# Designing a minibinder against tyrosine decarboxylase 1-like

The target was tyrosine decarboxylase 1-like, from Mesangiospermae.

Target sequence: MAKHFEDKVTMDKRFEIVVPRNFAMVCFQLLPPSVKDLEDETLRQSSELERANEINRKLLESINSTGRIYMIHAVVGGVYMIRFAVGASLAEDCHVNLAWKVVQEHAEAILKAC

Starting binder: LSLKKLVKKFRRSLKRAKSKAEPHFMFLANRARRYARDNGASEKFLEEFKKRLERLYKELKAQQ

This is the structural model for those sequences.
Amino acid sequence: MAKHFEDKVTMDKRFEIVVPRNFAMVCFQLLPPSVKDLEDETLRQSSELERANEINRKLLESINSTGRIYMIHAVVGGVYMIRFAVGASLAEDCHVNLAWKVVQEHAEAILKAC
Amino acid sequence: LSLKKLVKKFRRSLKRAKSKAEPHFMFLANRARRYARDNGASEKFLEEFKKRLERLYKELKAQQ
Repeated sequence: MAKHFEDKVTMDKRFEIVVPRNFAMVCFQLLPPSVKDLEDETLRQSSELERANEINRKLLESINSTGRIYMIHAVVGGVYMIRFAVGASLAEDCHVNLAWKVVQEHAEAILKAC
Repeated sequence: LSLKKLVKKFRRSLKRAKSKAEPHFMFLANRARRYARDNGASEKFLEEFKKRLERLYKELKAQQ
């Protein structure tokens, strides 16, 4: 089940896996639009990290507010990541598909507001 | 699009990084690969780039 969810995330270019999957835990991030016009690499790198952290905080809040699925976060090395524990309570393929659909819908809404 | 130039640019980003934690490395690595993809890199190119970035990370960890 966790590999199934991880596969869906890796096929969507708007998202990235942040750390290698650990059995039932998938850690991922929604990516903001690139900031191509900023010439200062240090400022650009810092700005992109801050933007990524902010949109993922908003995405997680949005997902959890539905009450349909529940995910958690971690901040490690200054990186905010969304963690989905695909366990026994979500063992069926239909639950993985529902979870991914909710993530995609809420991510699309957040990216449109950017 | 030069793999050598991209790896060199990435190495510079690692030197500027405020954290050496694995999630921060992955953020920088994913950012670099996204840049390459946006500039026309093939999937074969991106796979080789990924391998080189992972090698750099292992070298960095070994020095700690």

Every structure and every effect on binding described here was computed, not measured.

## The binder's second and third helices

Trial 1 made L56A in the binder's third helix. The starting design had no reliable pose on the target, so L56 had no known contacts. Predicted binding was essentially unchanged. The variant could not be placed reliably either, and the starting design remained the baseline.

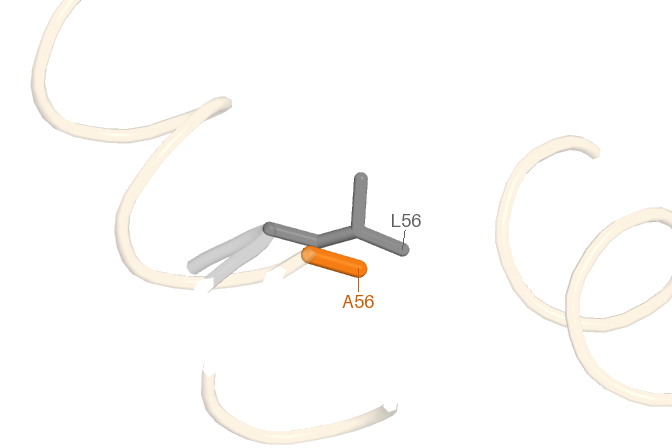
L56A, with no target residue close enough to draw; close-ups show the old side chain in gray, the new one in orange and target residues in blue. These views use one predicted model apiece and draw its polar contacts as dashes; the text counts only contacts that most of the models share.

Trial 2 made N30R in the second helix, where the asparagine likewise had no known partners. The mutation made no real difference to predicted binding and was not kept. A longer, positive side chain left the pose unresolved.

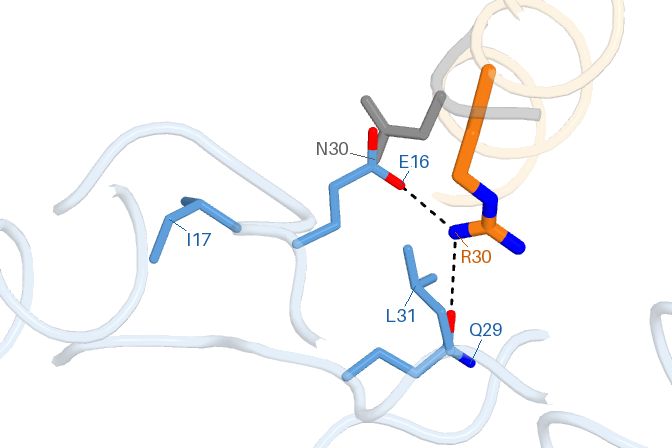
N30R with target E16, I17, Q29 and L31.

Trial 3 tested R37I farther along that helix, again with no contacts assignable to the old residue. Predicted binding stayed about level, so the baseline stood. The isoleucine found no consistent partner on the target.

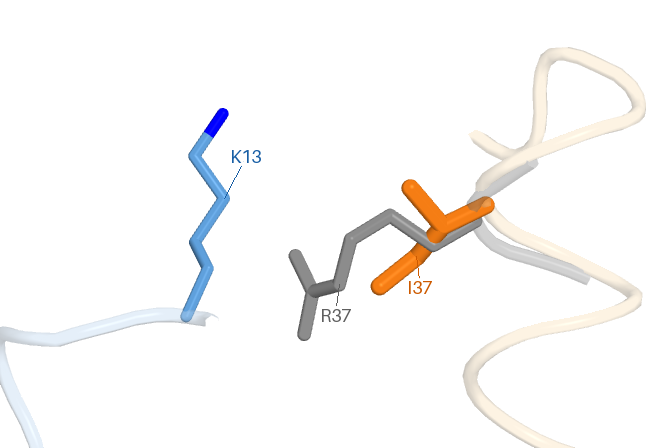
R37I with target K13.

## The first helix and the middle of the second

Trial 4 combined R16Q + F27W, in the first and second helices respectively. Neither old residue had established contacts. Predicted binding was stronger, and the pair entered the baseline. Binder W27 packed against target E48 and L49, while Q16 only grazed target T42. The broad indole ring may have provided an anchor, although this trial could not separate the two mutations.

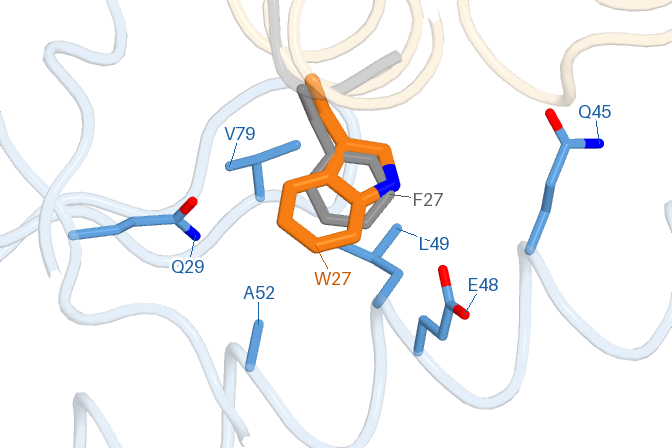
F27W with target Q29, Q45, E48, L49, A52 and V79.

Trial 5 made M26L, replacing a methionine that lay against V18 in a target loop. This gave stronger predicted binding and became the baseline. Leucine packed on target V19 instead. Elsewhere, binder H24 gained packing on target V79, and Q16 now packed against and hydrogen-bonded to target T42. The branched, less flexible leucine may have seated the helix better, bringing other residues into contact.

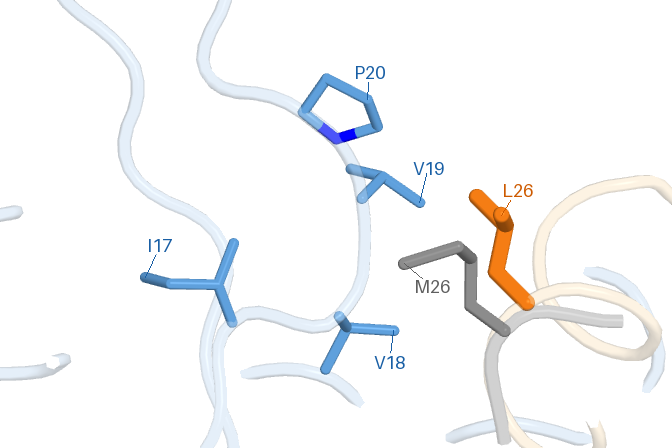
M26L with target I17, V18, V19 and P20.

Trial 6 made R34A. The binder's arginine had packed on target E16 and L31 and formed a salt bridge with E16. Predicted binding became much weaker, and the mutation was dropped. No dependable pose remained. Alanine has neither arginine's reach nor its charge, so both the packing and the ion pair probably mattered.

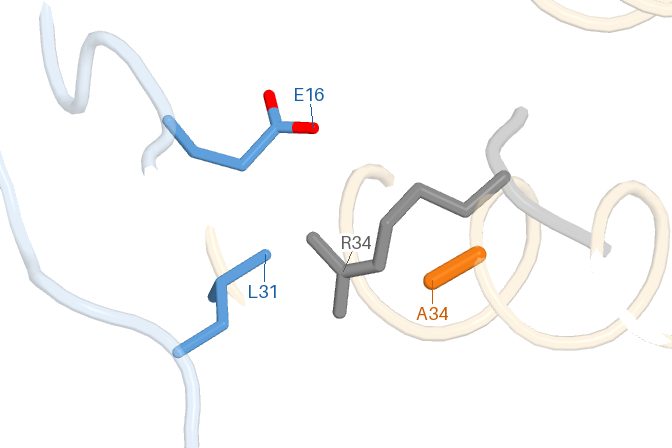
R34A with target E16 and L31.

## Around the start of the second helix

In trial 7, P23A replaced a binder proline that rested on a hydrophobic patch of target V19, V76 and M81. The result was far weaker predicted binding, so proline stayed. The alanine variant had no well-defined pose. Proline's ring offers a compact nonpolar surface and also restricts the backbone near the start of a helix; either role could have been important.

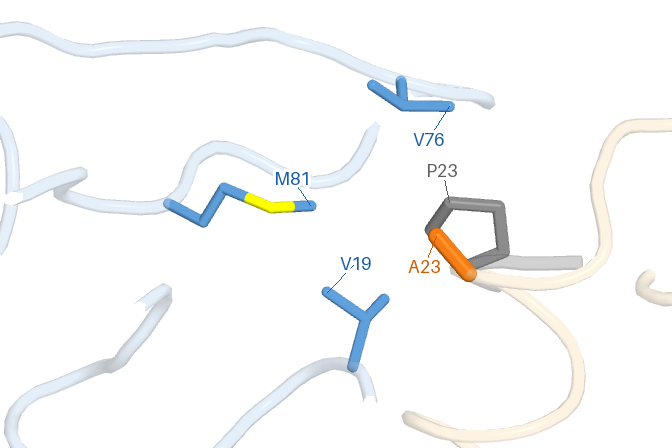
P23A with target V19, V76 and M81.

Trial 8 tried P23I, putting a larger hydrophobic residue in place of the proline on that same patch. Predicted binding was again much weaker, and the baseline was retained. The binder's position on the target became uncertain. Nonpolar character alone therefore seemed insufficient, pointing to proline's particular shape or rigidity.

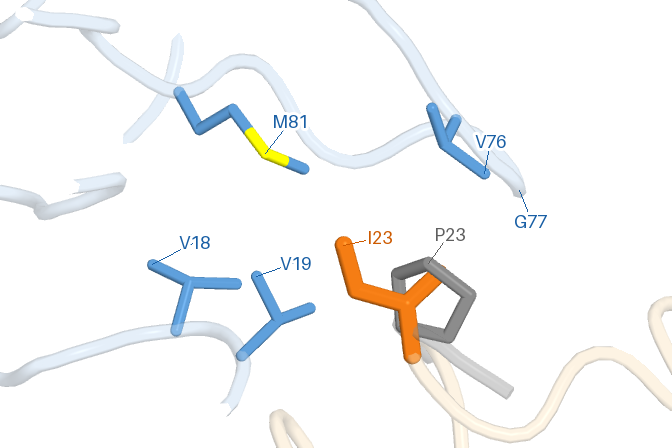
P23I with target V18, V19, V76, G77 and M81.

Trial 9 paired S19L + P23F. Binder S19, in the loop before the second helix, had touched target G77, while P23 sat on target V19, V76 and M81. Together the mutations left predicted binding far weaker, and neither was kept. The complex could not be modelled with confidence. Losing proline might have been enough to cause this, so the effect of S19L remained unknown.

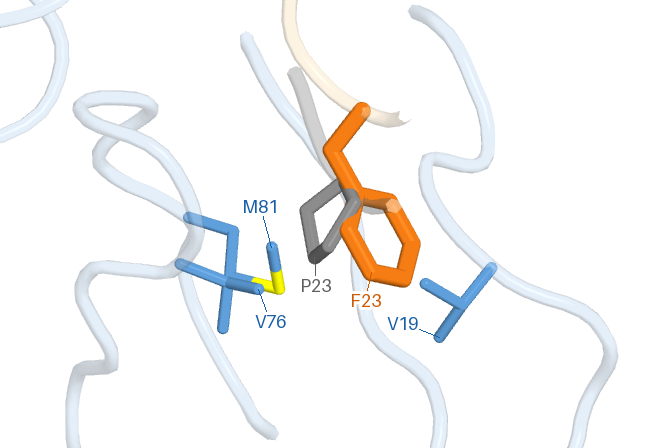
P23F with target V19, V76 and M81.

Trial 10 made W27L. The binder's tryptophan had packed on target E48, L49 and V79 and hydrogen-bonded to target Q29. Predicted binding weakened sharply, so tryptophan was retained. With leucine there was no reliable pose. Leucine is hydrophobic too, but lacks the wide, flat ring and its NH donor, a combination that probably suited this partly polar surface.

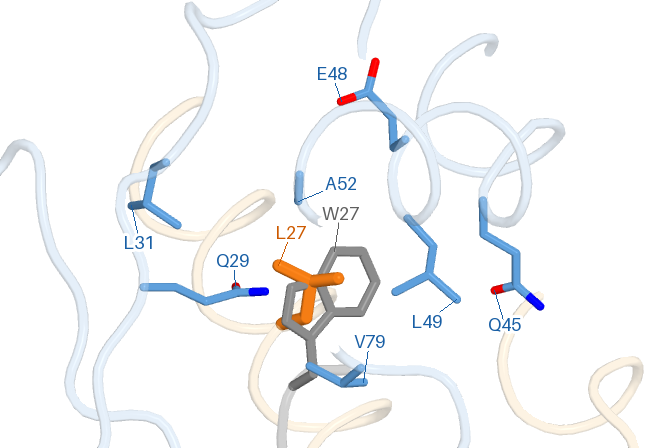
W27L with target Q29, L31, Q45, E48, L49, A52 and V79.

Trial 11 made K18S in the binder loop, at a lysine with no persistent target contact. Predicted binding was much weaker, and the baseline was unchanged. Serine had no lasting partner either, but its neighbors' contacts shifted. Binder A21 gained packing on target V76, while S19 left target G77 and Q16 lost its packing and hydrogen bond with target T42. The effect was probably indirect, perhaps through the shape of the loop.

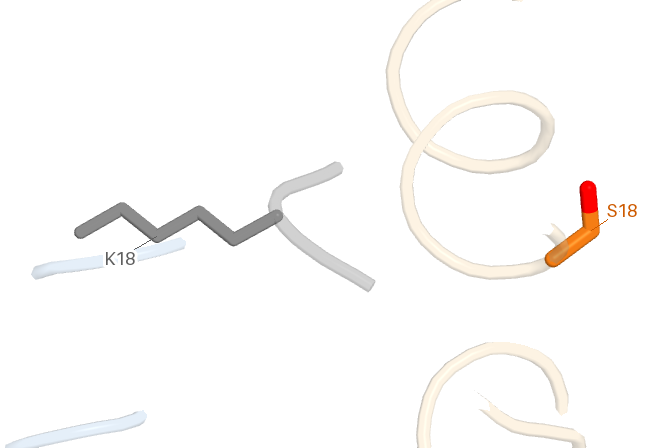
K18S, with the old binder laid onto the new pose and no target residue near enough to draw.

Trial 12 made H24F. The binder's histidine had packed on target G77 and V79 and hydrogen-bonded to the G77 backbone. Much weaker predicted binding followed, and histidine stayed. Phenylalanine packed on target L49 and V79, and binder W27 gained contact with target Q45. However, binder S13 lost a hydrogen bond to target Q45, and Q16 lost its packing on target T42. A ring unable to bond to the G77 backbone may have let the binder slip, at a cost the new packing did not repay.

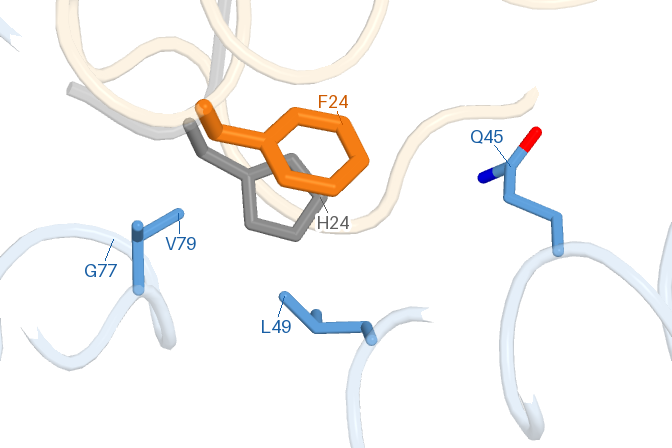
H24F with target Q45, L49, G77 and V79.

## Facing the target's glutamates

Trial 13 combined N30Y + R34K. Binder N30 had packed on target E16 and hydrogen-bonded to the backbone of target I17. R34 had formed a salt bridge with target E16 and packed on it and on L31. The pair made predicted binding far weaker and was discarded. No clear pose survived. Tyrosine may have been too bulky to reproduce the backbone bond, or lysine a poor substitute for arginine's longer, flat-ended side chain. The trial could not distinguish these explanations.

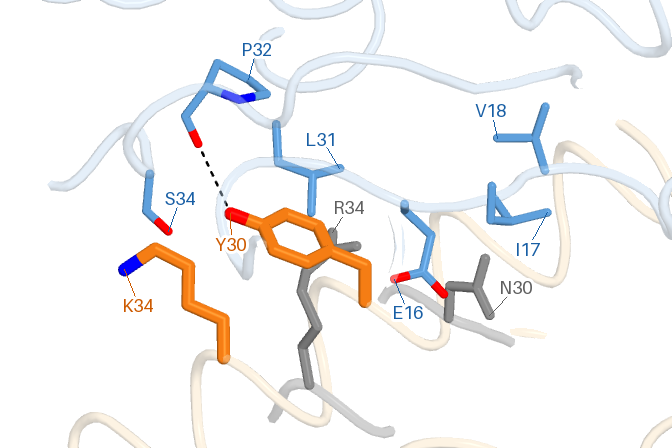
N30Y + R34K with target E16, I17, V18, L31, P32 and S34.

Trial 14 made Q16R, restoring the binder's original residue. The glutamine had packed on target T42 and hydrogen-bonded to it. Predicted binding became much stronger, making this the new baseline. Arginine packed on target E41 and T42, formed a salt bridge with E41 and hydrogen-bonded to Q45. Its length and positive charge probably suited this acidic, polar stretch of target helix. In hindsight, the gain in trial 4 most likely came from F27W, despite R16Q.

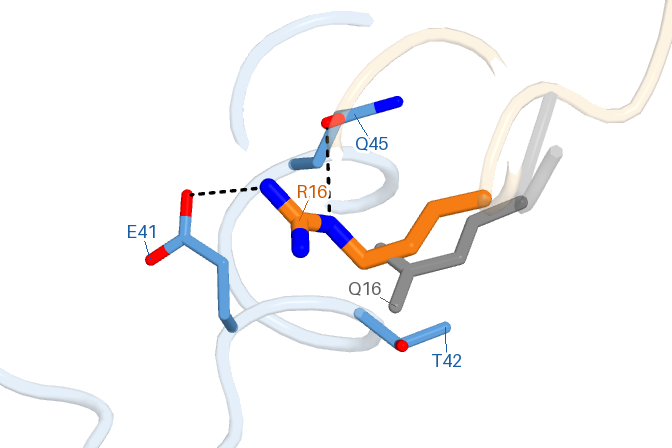
Q16R with target E41, T42 and Q45.

## The third helix and the hydrophobic patch

Trial 15 made L53Q in the binder's third helix, where leucine had no regular contact with the target. Predicted binding came out far weaker, so leucine remained. The variant lacked a trustworthy pose. Interface contacts did not explain this, though a polar glutamine could have disturbed the packing among the binder's own helices.

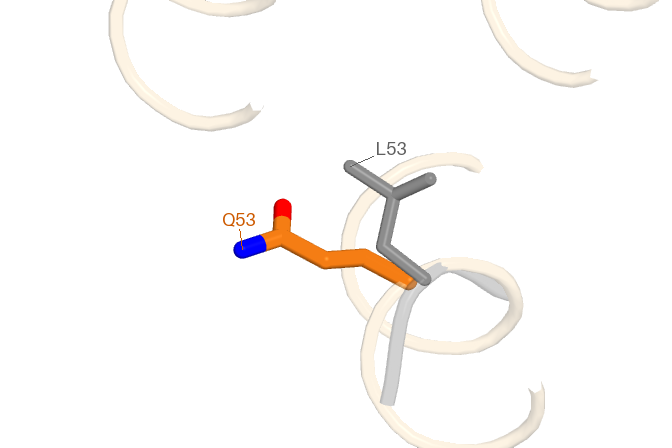
L53Q, with the variant laid onto the earlier design's pose and no target residue near enough to draw.

Trial 16 tested P23V, replacing the binder proline that lay on target V19, V76 and M81. Predicted binding was much weaker, and the mutation was not adopted. Valine kept those partners and added target V79. Yet binder S13 lost its backbone hydrogen bond to target Q45, and R16 lost its packing and salt bridge with target E41, gaining a hydrogen bond to T42. As with the other replacements here, proline's shape or rigidity seemed to matter, perhaps by positioning the neighboring helix.

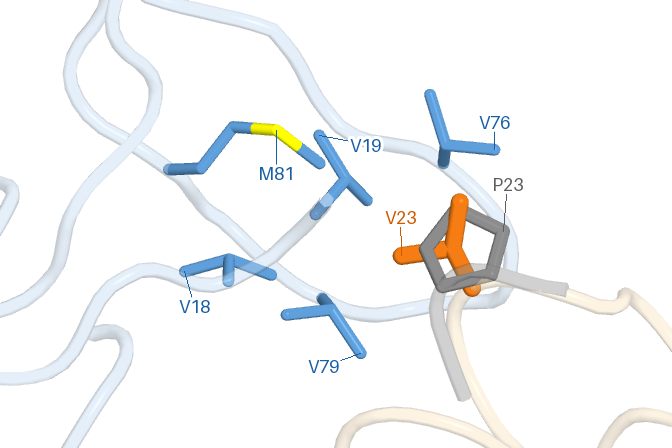
P23V with target V18, V19, V76, V79 and M81.

## What the target asks of a binder

The best design was the baseline from trial 14, which differed from the start only by M26L + F27W. It had a confidently modelled interface and far stronger predicted binding than the starting design.

Final binder: LSLKKLVKKFRRSLKRAKSKAEPHFLWLANRARRYARDNGASEKFLEEFKKRLERLYKELKAQQ

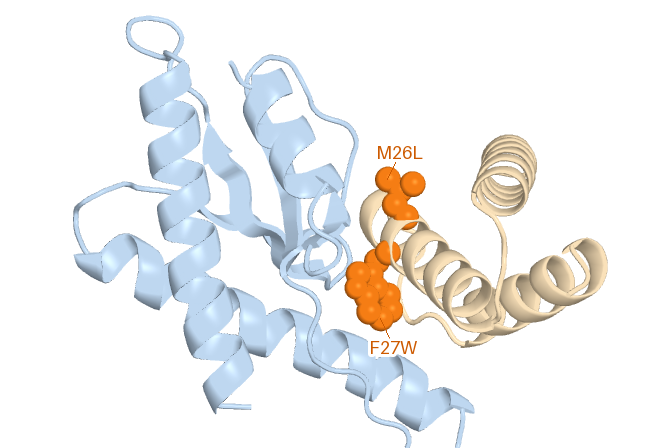
The whole final complex, with the target in pale blue, the binder in pale orange and side chains that differ from the start as orange spheres.

The predictions favored an interface centered on the binder's second helix. They called for proline at 23 against target V19, V76 and M81, and leucine at 26 against target V19. Rings that could also hydrogen-bond did best nearby: histidine at 24 for the target G77 backbone, and tryptophan at 27 for target Q29, E48, L49 and V79.

Around this center, the predictions favored arginine at binder positions 16 and 34, paired with target E41 and E16 respectively. Binder R31 also formed salt bridges with target E41 and E48, despite lying near the like-charged target R44, and S13 and N30 hydrogen-bonded to target Q45 and the I17 backbone respectively. The individual value of these last three residues was not established.

The predictions argued against replacing binder P23, exchanging H24 or W27 for purely nonpolar side chains, or removing the charge at 16 or 34. They also favored keeping binder K18 and L53, which appeared to matter without steadily touching the target.